# Swaps in a minibinder against a DUF5655 domain-containing protein

The target was a bacterial DUF5655 domain-containing protein.

Target sequence: MTADELMFFSPMPDALPLYEILCDRLRAECPDTILKVQQSQITFKARYGFAFVSLRRMKGCPEVFMIVSFSLSHRLESPRIALAVEPYPGRWTHHMIISEMGQIDDELLDWLREAHDFALTK

Starting binder sequence: EARRITIETFLSGPFSHLKEAFLKHYGDRETVTYEEIYDWLEKNIDSDEITSFLLAFESFLDDLEDEQ

Here is the predicted structure of the unmutated complex.
């Protein structure tokens, strides 16, 4: 955990355990991942950013949460996706609300690995 | 020092659909600061969508740095 990561979570320190589990699992699945702390998000990069963490509240967020986002070449049909947008042709960014450790599961990590692999082909 | 981007470069990203509204406010400028863009987005993008726009903006900036 870097100082920049800790500062990013200063508005909501109770979300840190969720982030730590996600970060640990993602780095184990995708060890070439580079992390960059930006103003509004933490970005996980391979060649390009493929997954993101934000603390900006969206509709439906409980008191403690983090927004996990990832980009794929297609739109997922899952009730777990709170919002999906296509900012560039052929790039679908999905946003999920994560509020419990159990939501960081094999399905999410499979999606994040797919996003990682997509970023490498770009 | 305030980081800056040209209007042309900003509108070349995933924000071209905002062109008219953005230029109405900043049309006389050649460049804008990142702070001016964050402020404009916060005031002009619906609260339900702002997270997605901020992500797109910061990803666009990161891509520009890597392609330099």
């Amino acid at each position: 955990m870097t100082a920049d990561e800790l500062m990013f979570f200063s508005p909501m320190p109770d979300a840190l355990p969720l982030y730590e589990i996600l970060c640990d699992r993602l780095r184990a699945e995708c060890p070439d991942t580079i992390l960059k702390v930006q103003q509004s998000q933490i970005t996980f990069k391979a060649r390009y950013g493929f997954a993101f963490v934000s603390l900006r509240r969206m509709k439906g967020c409980p008191e403690v949460f983090m927004i996990v986002s990832f980009s794929l070449s297609h739109r997922l049909e899952s009730p777990r996706i709170a919002l999906a947008v296509e900012p560039y042709p052929g790039r679908w960014t999905h946003h999920m609300i994560i509020s419990e450790m159990g939501q960081i599961d094999d399905e999410l990590l499979d999606w994040l690995r797919e996003a990682h692999d997509f970023a490498l082909t770009k | 020092e305030a980081r800056r981007i040209t209007i042309e470069t900003f509108l070349s990203g995933p924000f071209s659909h905002l062109k008219e509204a953005f230029l109405k406010h900043y049309g006389d400028r050649e460049t804008v600061t990142y702070e001016e863009i964050y402020d404009w987005l916060e005031k002009n993008i619906d609260s339900d969508e702002i997270t997605s726009f901020l992500l797109a903006f910061e990803s666009f900036l990161d891509d520009l740095e890597d392609e330099q």

Every structure and binding outcome described here was computed rather than measured.

(1) The binder was changed by Asp48Glu/Leu55Ile/Phe60Ile. Leu55, on helix 4, had rested against target Gln41, Phe52 and Thr93, while Asp48 only grazed target Lys59 and Leu83, and Phe60 grazed target Tyr88. Predicted binding improved, and this variant became the reference. Ile55 kept target Gln41 and Phe52, Glu48 stayed peripheral, and Ile60 made no lasting contact. The branched isoleucine may have fitted better beside the target's phenylalanine, but the contacts did not explain the gain.

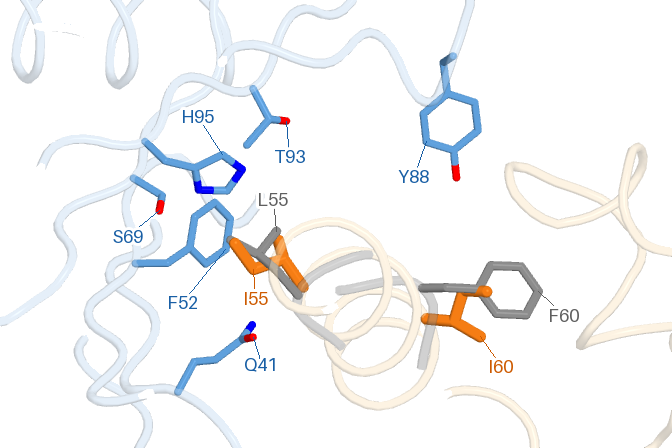
Leu55Ile/Phe60Ile near target Gln41, Phe52 and Tyr88, with old side chains gray, new ones orange and target residues blue. Dashes in these pictures mark polar contacts in a single prediction; only those that persist from model to model count as bonds in the text.

(2) In Glu48Asp/Thr51Trp/Ser52Ala, the main contact at stake was the hydrogen bond from binder Ser52 to target His95. Thr51 had brushed target Ser54, Arg56 and His95, and Glu48 lay at the margin. The modelled complex seemed far more loosely bound, and the binder could not be placed reliably. Tryptophan may have been too bulky at position 51, although its effect was not isolated.

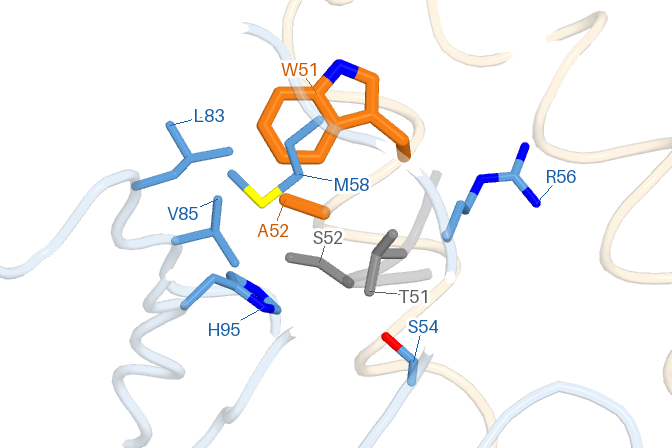
Thr51Trp/Ser52Ala with target Ser54, Arg56, Val85 and His95.

(3) Glu58Met/Asp62Glu changed two acids on helix 4. Glu58 had lain along the target loop from Gln38 to Gln41, with a backbone hydrogen bond to Gln38 and bonds to both the side chain and backbone of Ser40. Asp62 had formed salt bridges with target Lys36 and Lys45. The variant was predicted to be much less able to bind, and had no dependable docking position. Methionine's inability to reproduce the carboxylate's hydrogen bonds was a likely cause.

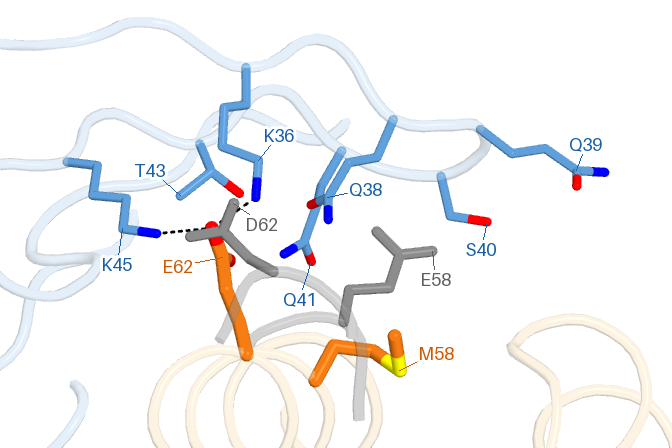
Glu58Met/Asp62Glu with target Lys36, Lys45 and the Gln38 to Gln41 stretch.

(4) Next came Ile50Val/Ile55Val/Glu58Ile. Ile50 had leaned on target Arg56, Ile55 on target Gln41 and Phe52, and Glu58 on the loop around target Ser40. The result was a steep decline in predicted binding, with no trustworthy arrangement of the complex. Shortening two hydrophobic side chains while removing a polar anchor could have cost both packing and hydrogen bonds.

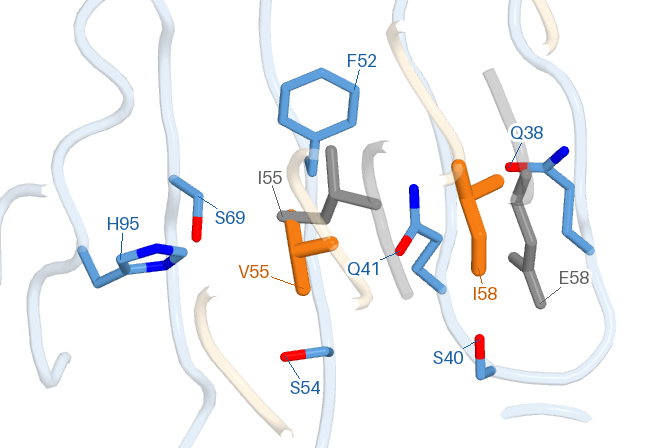
Ile55Val/Glu58Ile beside target Gln38, Ser40, Gln41 and Phe52.

(5) Ser52Asn/Glu58Thr replaced the binder's hydrogen-bonding partners for target His95 and Ser40, respectively. The complex seemed more loosely bound in the prediction, and the binder sat differently. Asn52 had no regular partner, while Thr58 met target Phe52, hydrogen-bonded to target Arg56 and made a backbone hydrogen bond with target Gln41. Threonine, though polar, probably could not hold the loop as glutamate had.

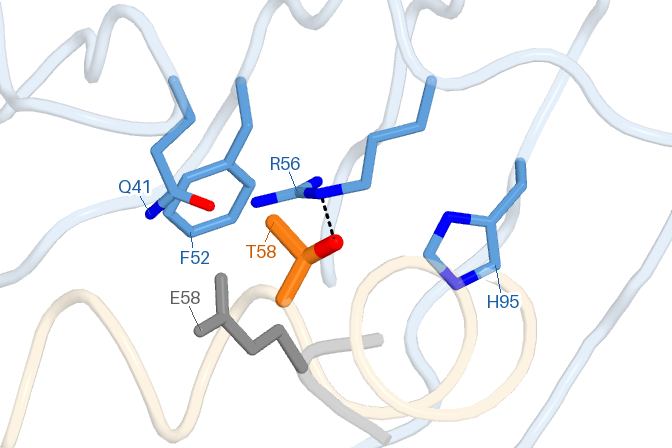
Glu58Thr near target Gln41, Phe52 and Arg56, with the old binder laid onto the new pose.

(6) Thr51Asp/Glu58Asn/Asp63Trp altered the loop-binding glutamate and two lightly engaged residues, Thr51 near target His95 and Asp63 near target Tyr48. This binder was expected to be far less able to bind, and its position was uncertain. Asparagine is shorter than glutamate and uncharged, which may have mattered, but so might the new charge at 51 or the bulk at 63.

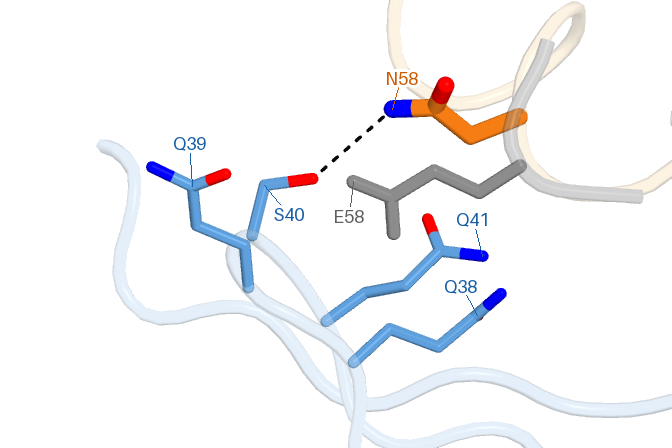
Glu58Asn with target Gln38, Gln39, Ser40 and Gln41.

(7) The swaps were Tyr38Thr/Glu48Ile/Glu65Tyr. Binder Tyr38, on helix 3, had lain against target Gln39, Glu48 had skimmed target Lys59 and Leu83, and Glu65 had paired with target Lys36. Computed binding fell sharply, and no convincing complex emerged. Glu58 was still present, so the loss of an aromatic contact and a salt bridge may have removed support that it needed.

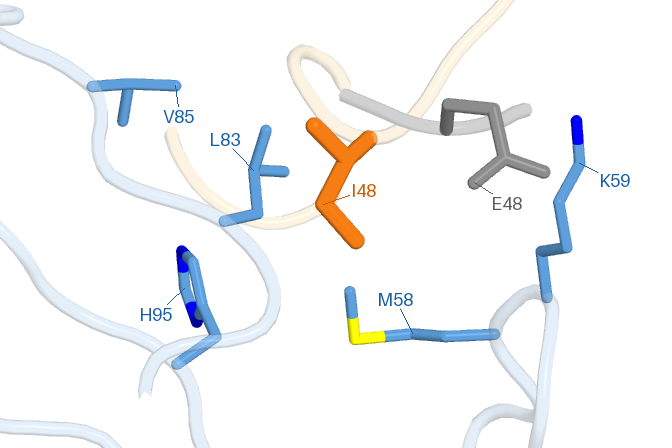
Glu48Ile near target Lys59, Leu83 and Val85, with the variant laid onto the earlier design's pose.

(8) Before Pro14Phe/Glu58Gln/Ser59Leu, Pro14 sat against target Tyr88, Glu58 held the target's Ser40 loop, and Ser59 just reached target Phe52. With these swaps, the modelled complex looked more loosely bound. Gln58 retained only contact with target Gln38, and Phe14 merely brushed target Pro87 and Tyr88. Leu59 reached target Gly49 and Arg91, but binder Leu54 lost target Arg56 and binder Asp62 lost target Lys45. Glutamine has nearly glutamate's shape, so the vanished hydrogen bonds suggested that the carboxylate itself mattered.

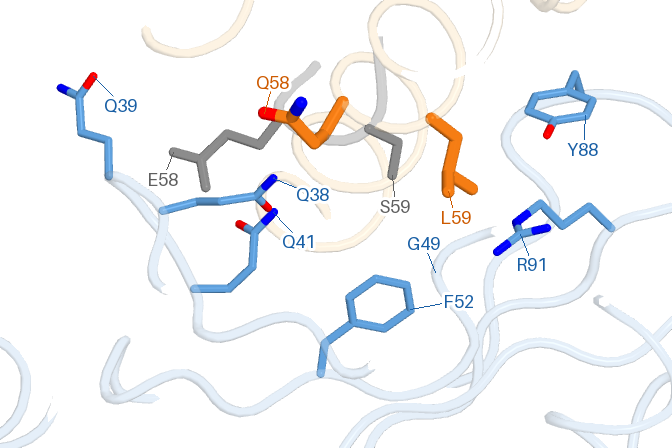
Glu58Gln/Ser59Leu among target Gln38, Gly49, Phe52 and Arg91.

(9) Leu54Val/Glu58Arg shortened a leucine that had touched target Ser40 and Arg56, and reversed the charge of the glutamate bonded to that same serine. The variant was predicted to bind much less well and could not be docked with confidence. Arginine donates hydrogen bonds where glutamate accepts them, which probably suited the loop poorly.

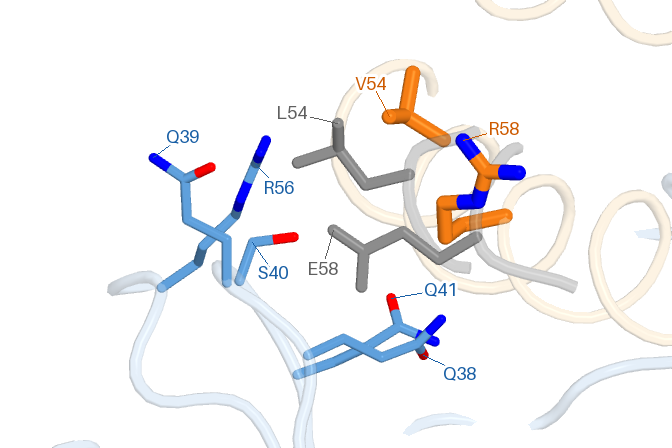
Leu54Val/Glu58Arg beside target Gln38 to Gln41 and Arg56.

(10) Helix 4 received Thr51Leu/Ser59Glu/Leu61Ile. Thr51 had made only glancing contact with target Ser54, Arg56 and His95, as had Ser59 with target Phe52, and Leu61 had no consistent partner. Predicted binding improved, making this the new reference. Leu51 settled against target Ser54, Arg56, Ile67 and His95, while Glu59 formed a salt bridge with target Arg91 and a hydrogen bond with target Tyr88. Binder Glu48 and Ala56 gained packing with target Leu83 and Tyr88, respectively, though binder Asp62 lost its packing against target Lys45. Better filling at 51 and charge pairing at 59 were both plausible contributors.

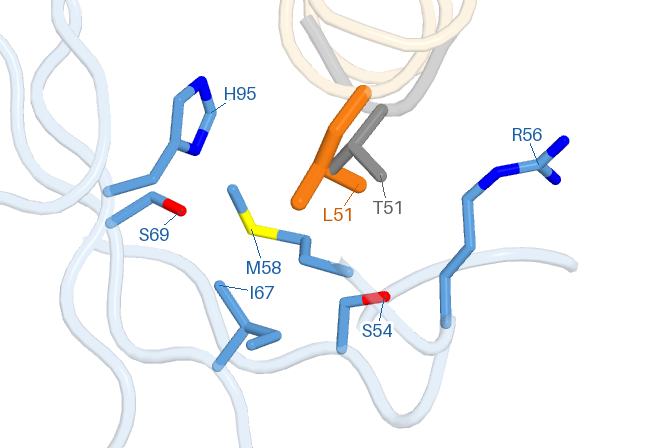
Thr51Leu with target Ser54, Arg56, Ile67 and His95.

(11) In Ile50Glu/Phe53Trp/Glu58Asn, the outgoing isoleucine had touched target Arg56, the phenylalanine had no stable contact, and the glutamate had gripped the target's Ser40 loop. The computed complex seemed far more loosely bound, with the binder's placement unresolved. Asn58 was shared with variant 6, again pointing to the loop hydrogen bonds without proving them responsible.

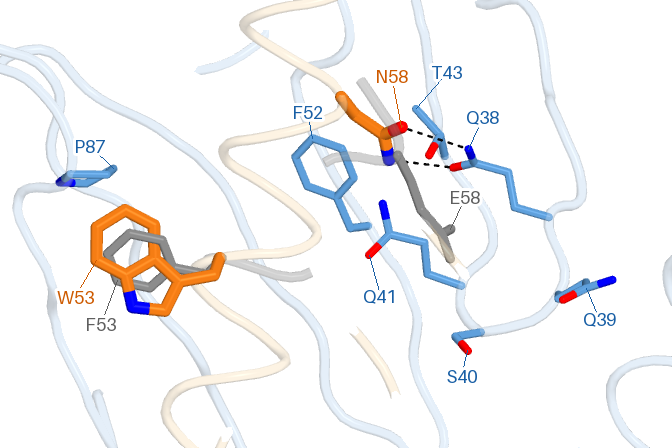
Phe53Trp/Glu58Asn with target Gln38 to Gln41, Phe52 and Pro87.

(12) Ser52Ala/Asp62Ser replaced a serine that touched target Val85 and hydrogen-bonded to target His95, and an aspartate bridging target Lys36 and Lys45. The variant was predicted to be better able to bind and became the reference. Ala52 nestled against target Val85, Pro87 and Thr93, and Ser62 hydrogen-bonded to both lysines. Binder His17 gained a hydrogen bond to the backbone of target Pro87, and binder Asp63 a salt bridge with target Lys45. Against that, binder Glu48 and Leu54 lost their packing with target Leu83 and Arg56, and Glu59 its bond to target Tyr88. Alanine may have suited its largely nonpolar surroundings, which cast suspicion on the other swaps in variant 2.

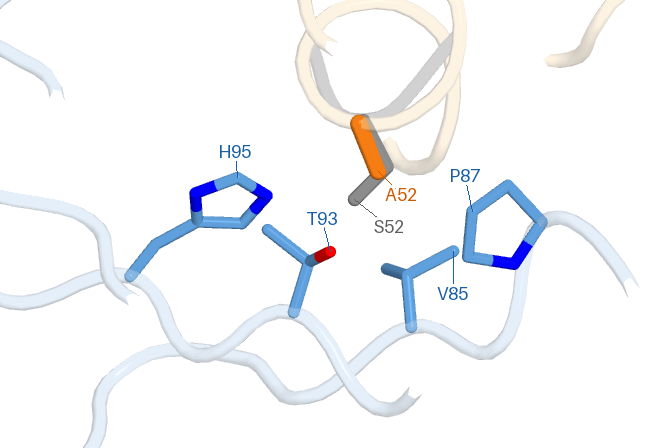
Ser52Ala beside target Val85, Pro87, Thr93 and His95.

(13) Thr6Ser/Ser47Ala changed a residue in the binder's first strand and another in a loop, neither in sustained contact with the target. The predicted outcome was an improvement, and the variant took over as the reference. Neither new residue engaged the target, so the contacts offered no explanation. An indirect effect on the binder's own fold was possible.

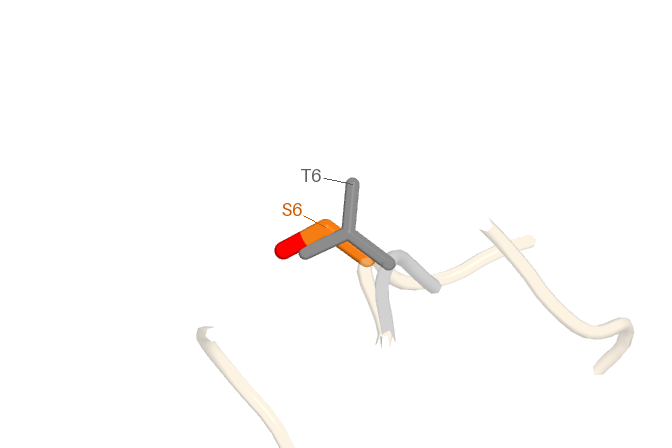
Thr6Ser, with no target residue close enough to be drawn.

(14) Tyr38Ala/Glu58Asp removed the ring lying against target Gln39 and shortened the loop-binding acid by one carbon. The modelled complex appeared much more loosely bound. Ala38 lost touch with the target, and Asp58 kept only a hydrogen bond to target Ser40 and contact with target Gln41. Binder Leu54 left target Ser40 and binder Glu65 lost its bridge to target Lys36, although binder Phe53 and Ala56 picked up target Val85 and Pro87. Position 58 apparently needed reach as well as charge, though the missing tyrosine may have shared the blame.

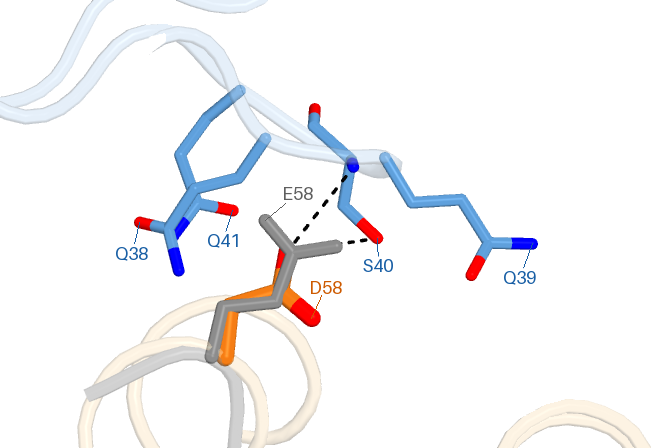
Glu58Asp alongside target Gln38, Gln39, Ser40 and Gln41.

(15) Pro14Arg/Ile55Leu/Ser62Asp replaced the proline beside target Tyr88 and restored two starting residues. Ile55 had contacted target Gln41 and Phe52, and Ser62 had bonded to target Lys36 and Lys45. The variant was expected to be far less able to bind. Arg14 still met the tyrosine, but Leu55 kept only target Phe52 and Asp62 paired only with target Lys45. Binder Leu54 lost target Ser40 and binder Asp66 its bridge to target Lys36, while Glu59 gained packing against target Arg91. The reversions may have shifted how helix 4 lay, although the arginine could not be cleared.

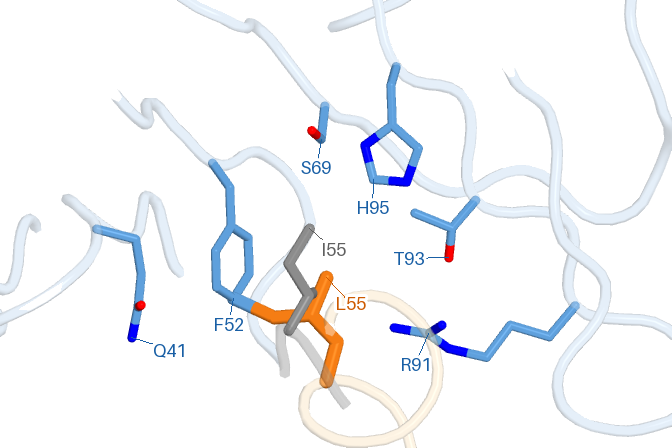
Ile55Leu with target Gln41, Phe52 and Thr93.

(16) Two tyrosines came in with Leu51Tyr/Glu65Tyr. Leu51 had fitted against target Ser54, Ile67 and His95, and Glu65 had formed a salt bridge with target Lys36. Predicted binding dropped steeply, leaving no reliable structure to inspect. As in variant 2, an aromatic ring may have overfilled the space at 51, and as in variant 7, the lysine lost an acidic partner. Either could have accounted for the result.

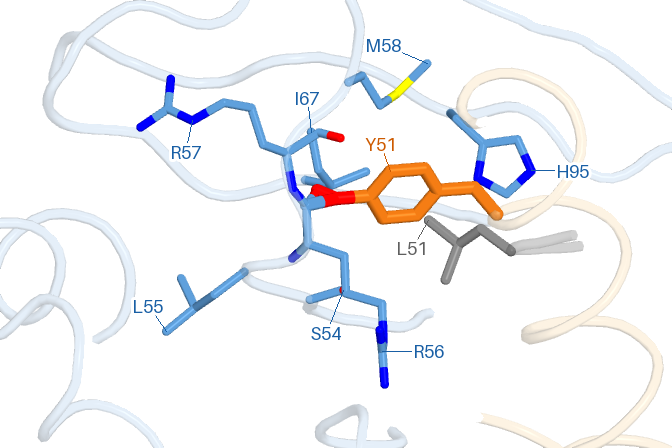
Leu51Tyr among target Ser54, Arg56, Ile67 and His95.

(17) Glu49Lys/Ser62Asp changed a glutamate resting on target Val85 and the serine bonded to target Lys36 and Lys45. The complex was predicted to be more loosely bound. Lys49 kept the valine contact and Asp62 bridged both lysines, but binder Glu59 lost target Phe52 and binder Asp66 again lost its bridge to target Lys36. Asp62 may have competed with neighbouring acids for the lysines, though the charge reversal at 49 could also have contributed.

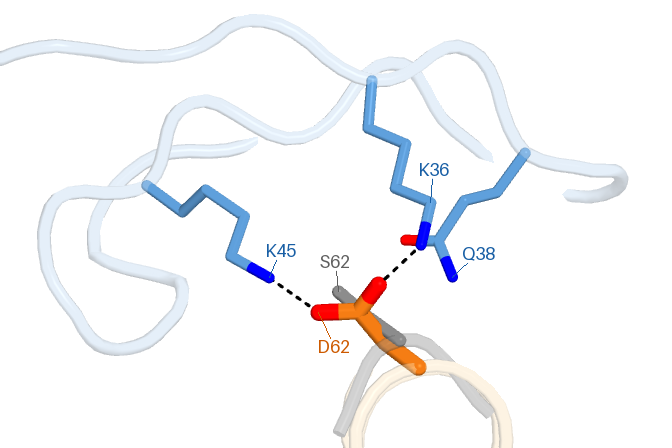
Ser62Asp with target Lys36, Gln38 and Lys45.

The best design overall was variant 13, which carried the swaps from variants 1, 10, 12 and 13 and was predicted to bind far better than the start, with a confidently modelled interface.

Final binder sequence: EARRISIETFLSGPFSHLKEAFLKHYGDRETVTYEEIYDWLEKNIDAEEILAFLIAFEEIISDLEDEQ

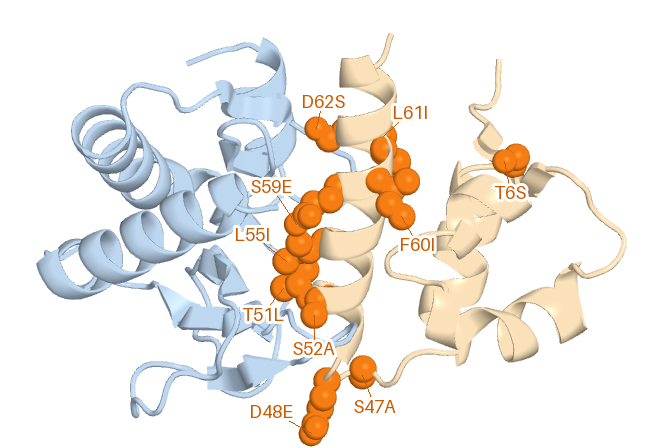
The whole final complex, with the target pale blue, the binder pale orange and side chains that differ from the start as orange spheres.

The predictions favored an interface carried by helix 4, with binder Glu58 hydrogen-bonded into the target's Gln38 to Gln41 loop. Every variant that replaced it fared worse, even with glutamine or aspartate, although it was never swapped alone. Nearby, they favored nonpolar side chains of fitting size: Leu51 against target Ser54, Ile67 and His95, a small Ala52 against target Val85, Pro87 and Thr93, and Ile55 against target Gln41 and Phe52.

Further along the helix, they favored acids facing basic residues, with binder Glu59 meeting target Arg91 and Lys122, Glu65 meeting target Lys36, and Asp66 meeting target Lys36 and Lys45. A neutral Ser62 bonded to those last two lysines. Outside helix 4, binder Pro14 and His17 lay against target Tyr88, binder Tyr38 covered target Gln39, and binder Glu42 paired with target Arg56.

The changes to avoid, on these predictions, were replacing Glu58, putting a large aromatic at 51, trimming Tyr38, trading Glu65 for tyrosine and returning aspartate to 62. All of these preferences were inferred from combined swaps, so the share of any single residue remained uncertain.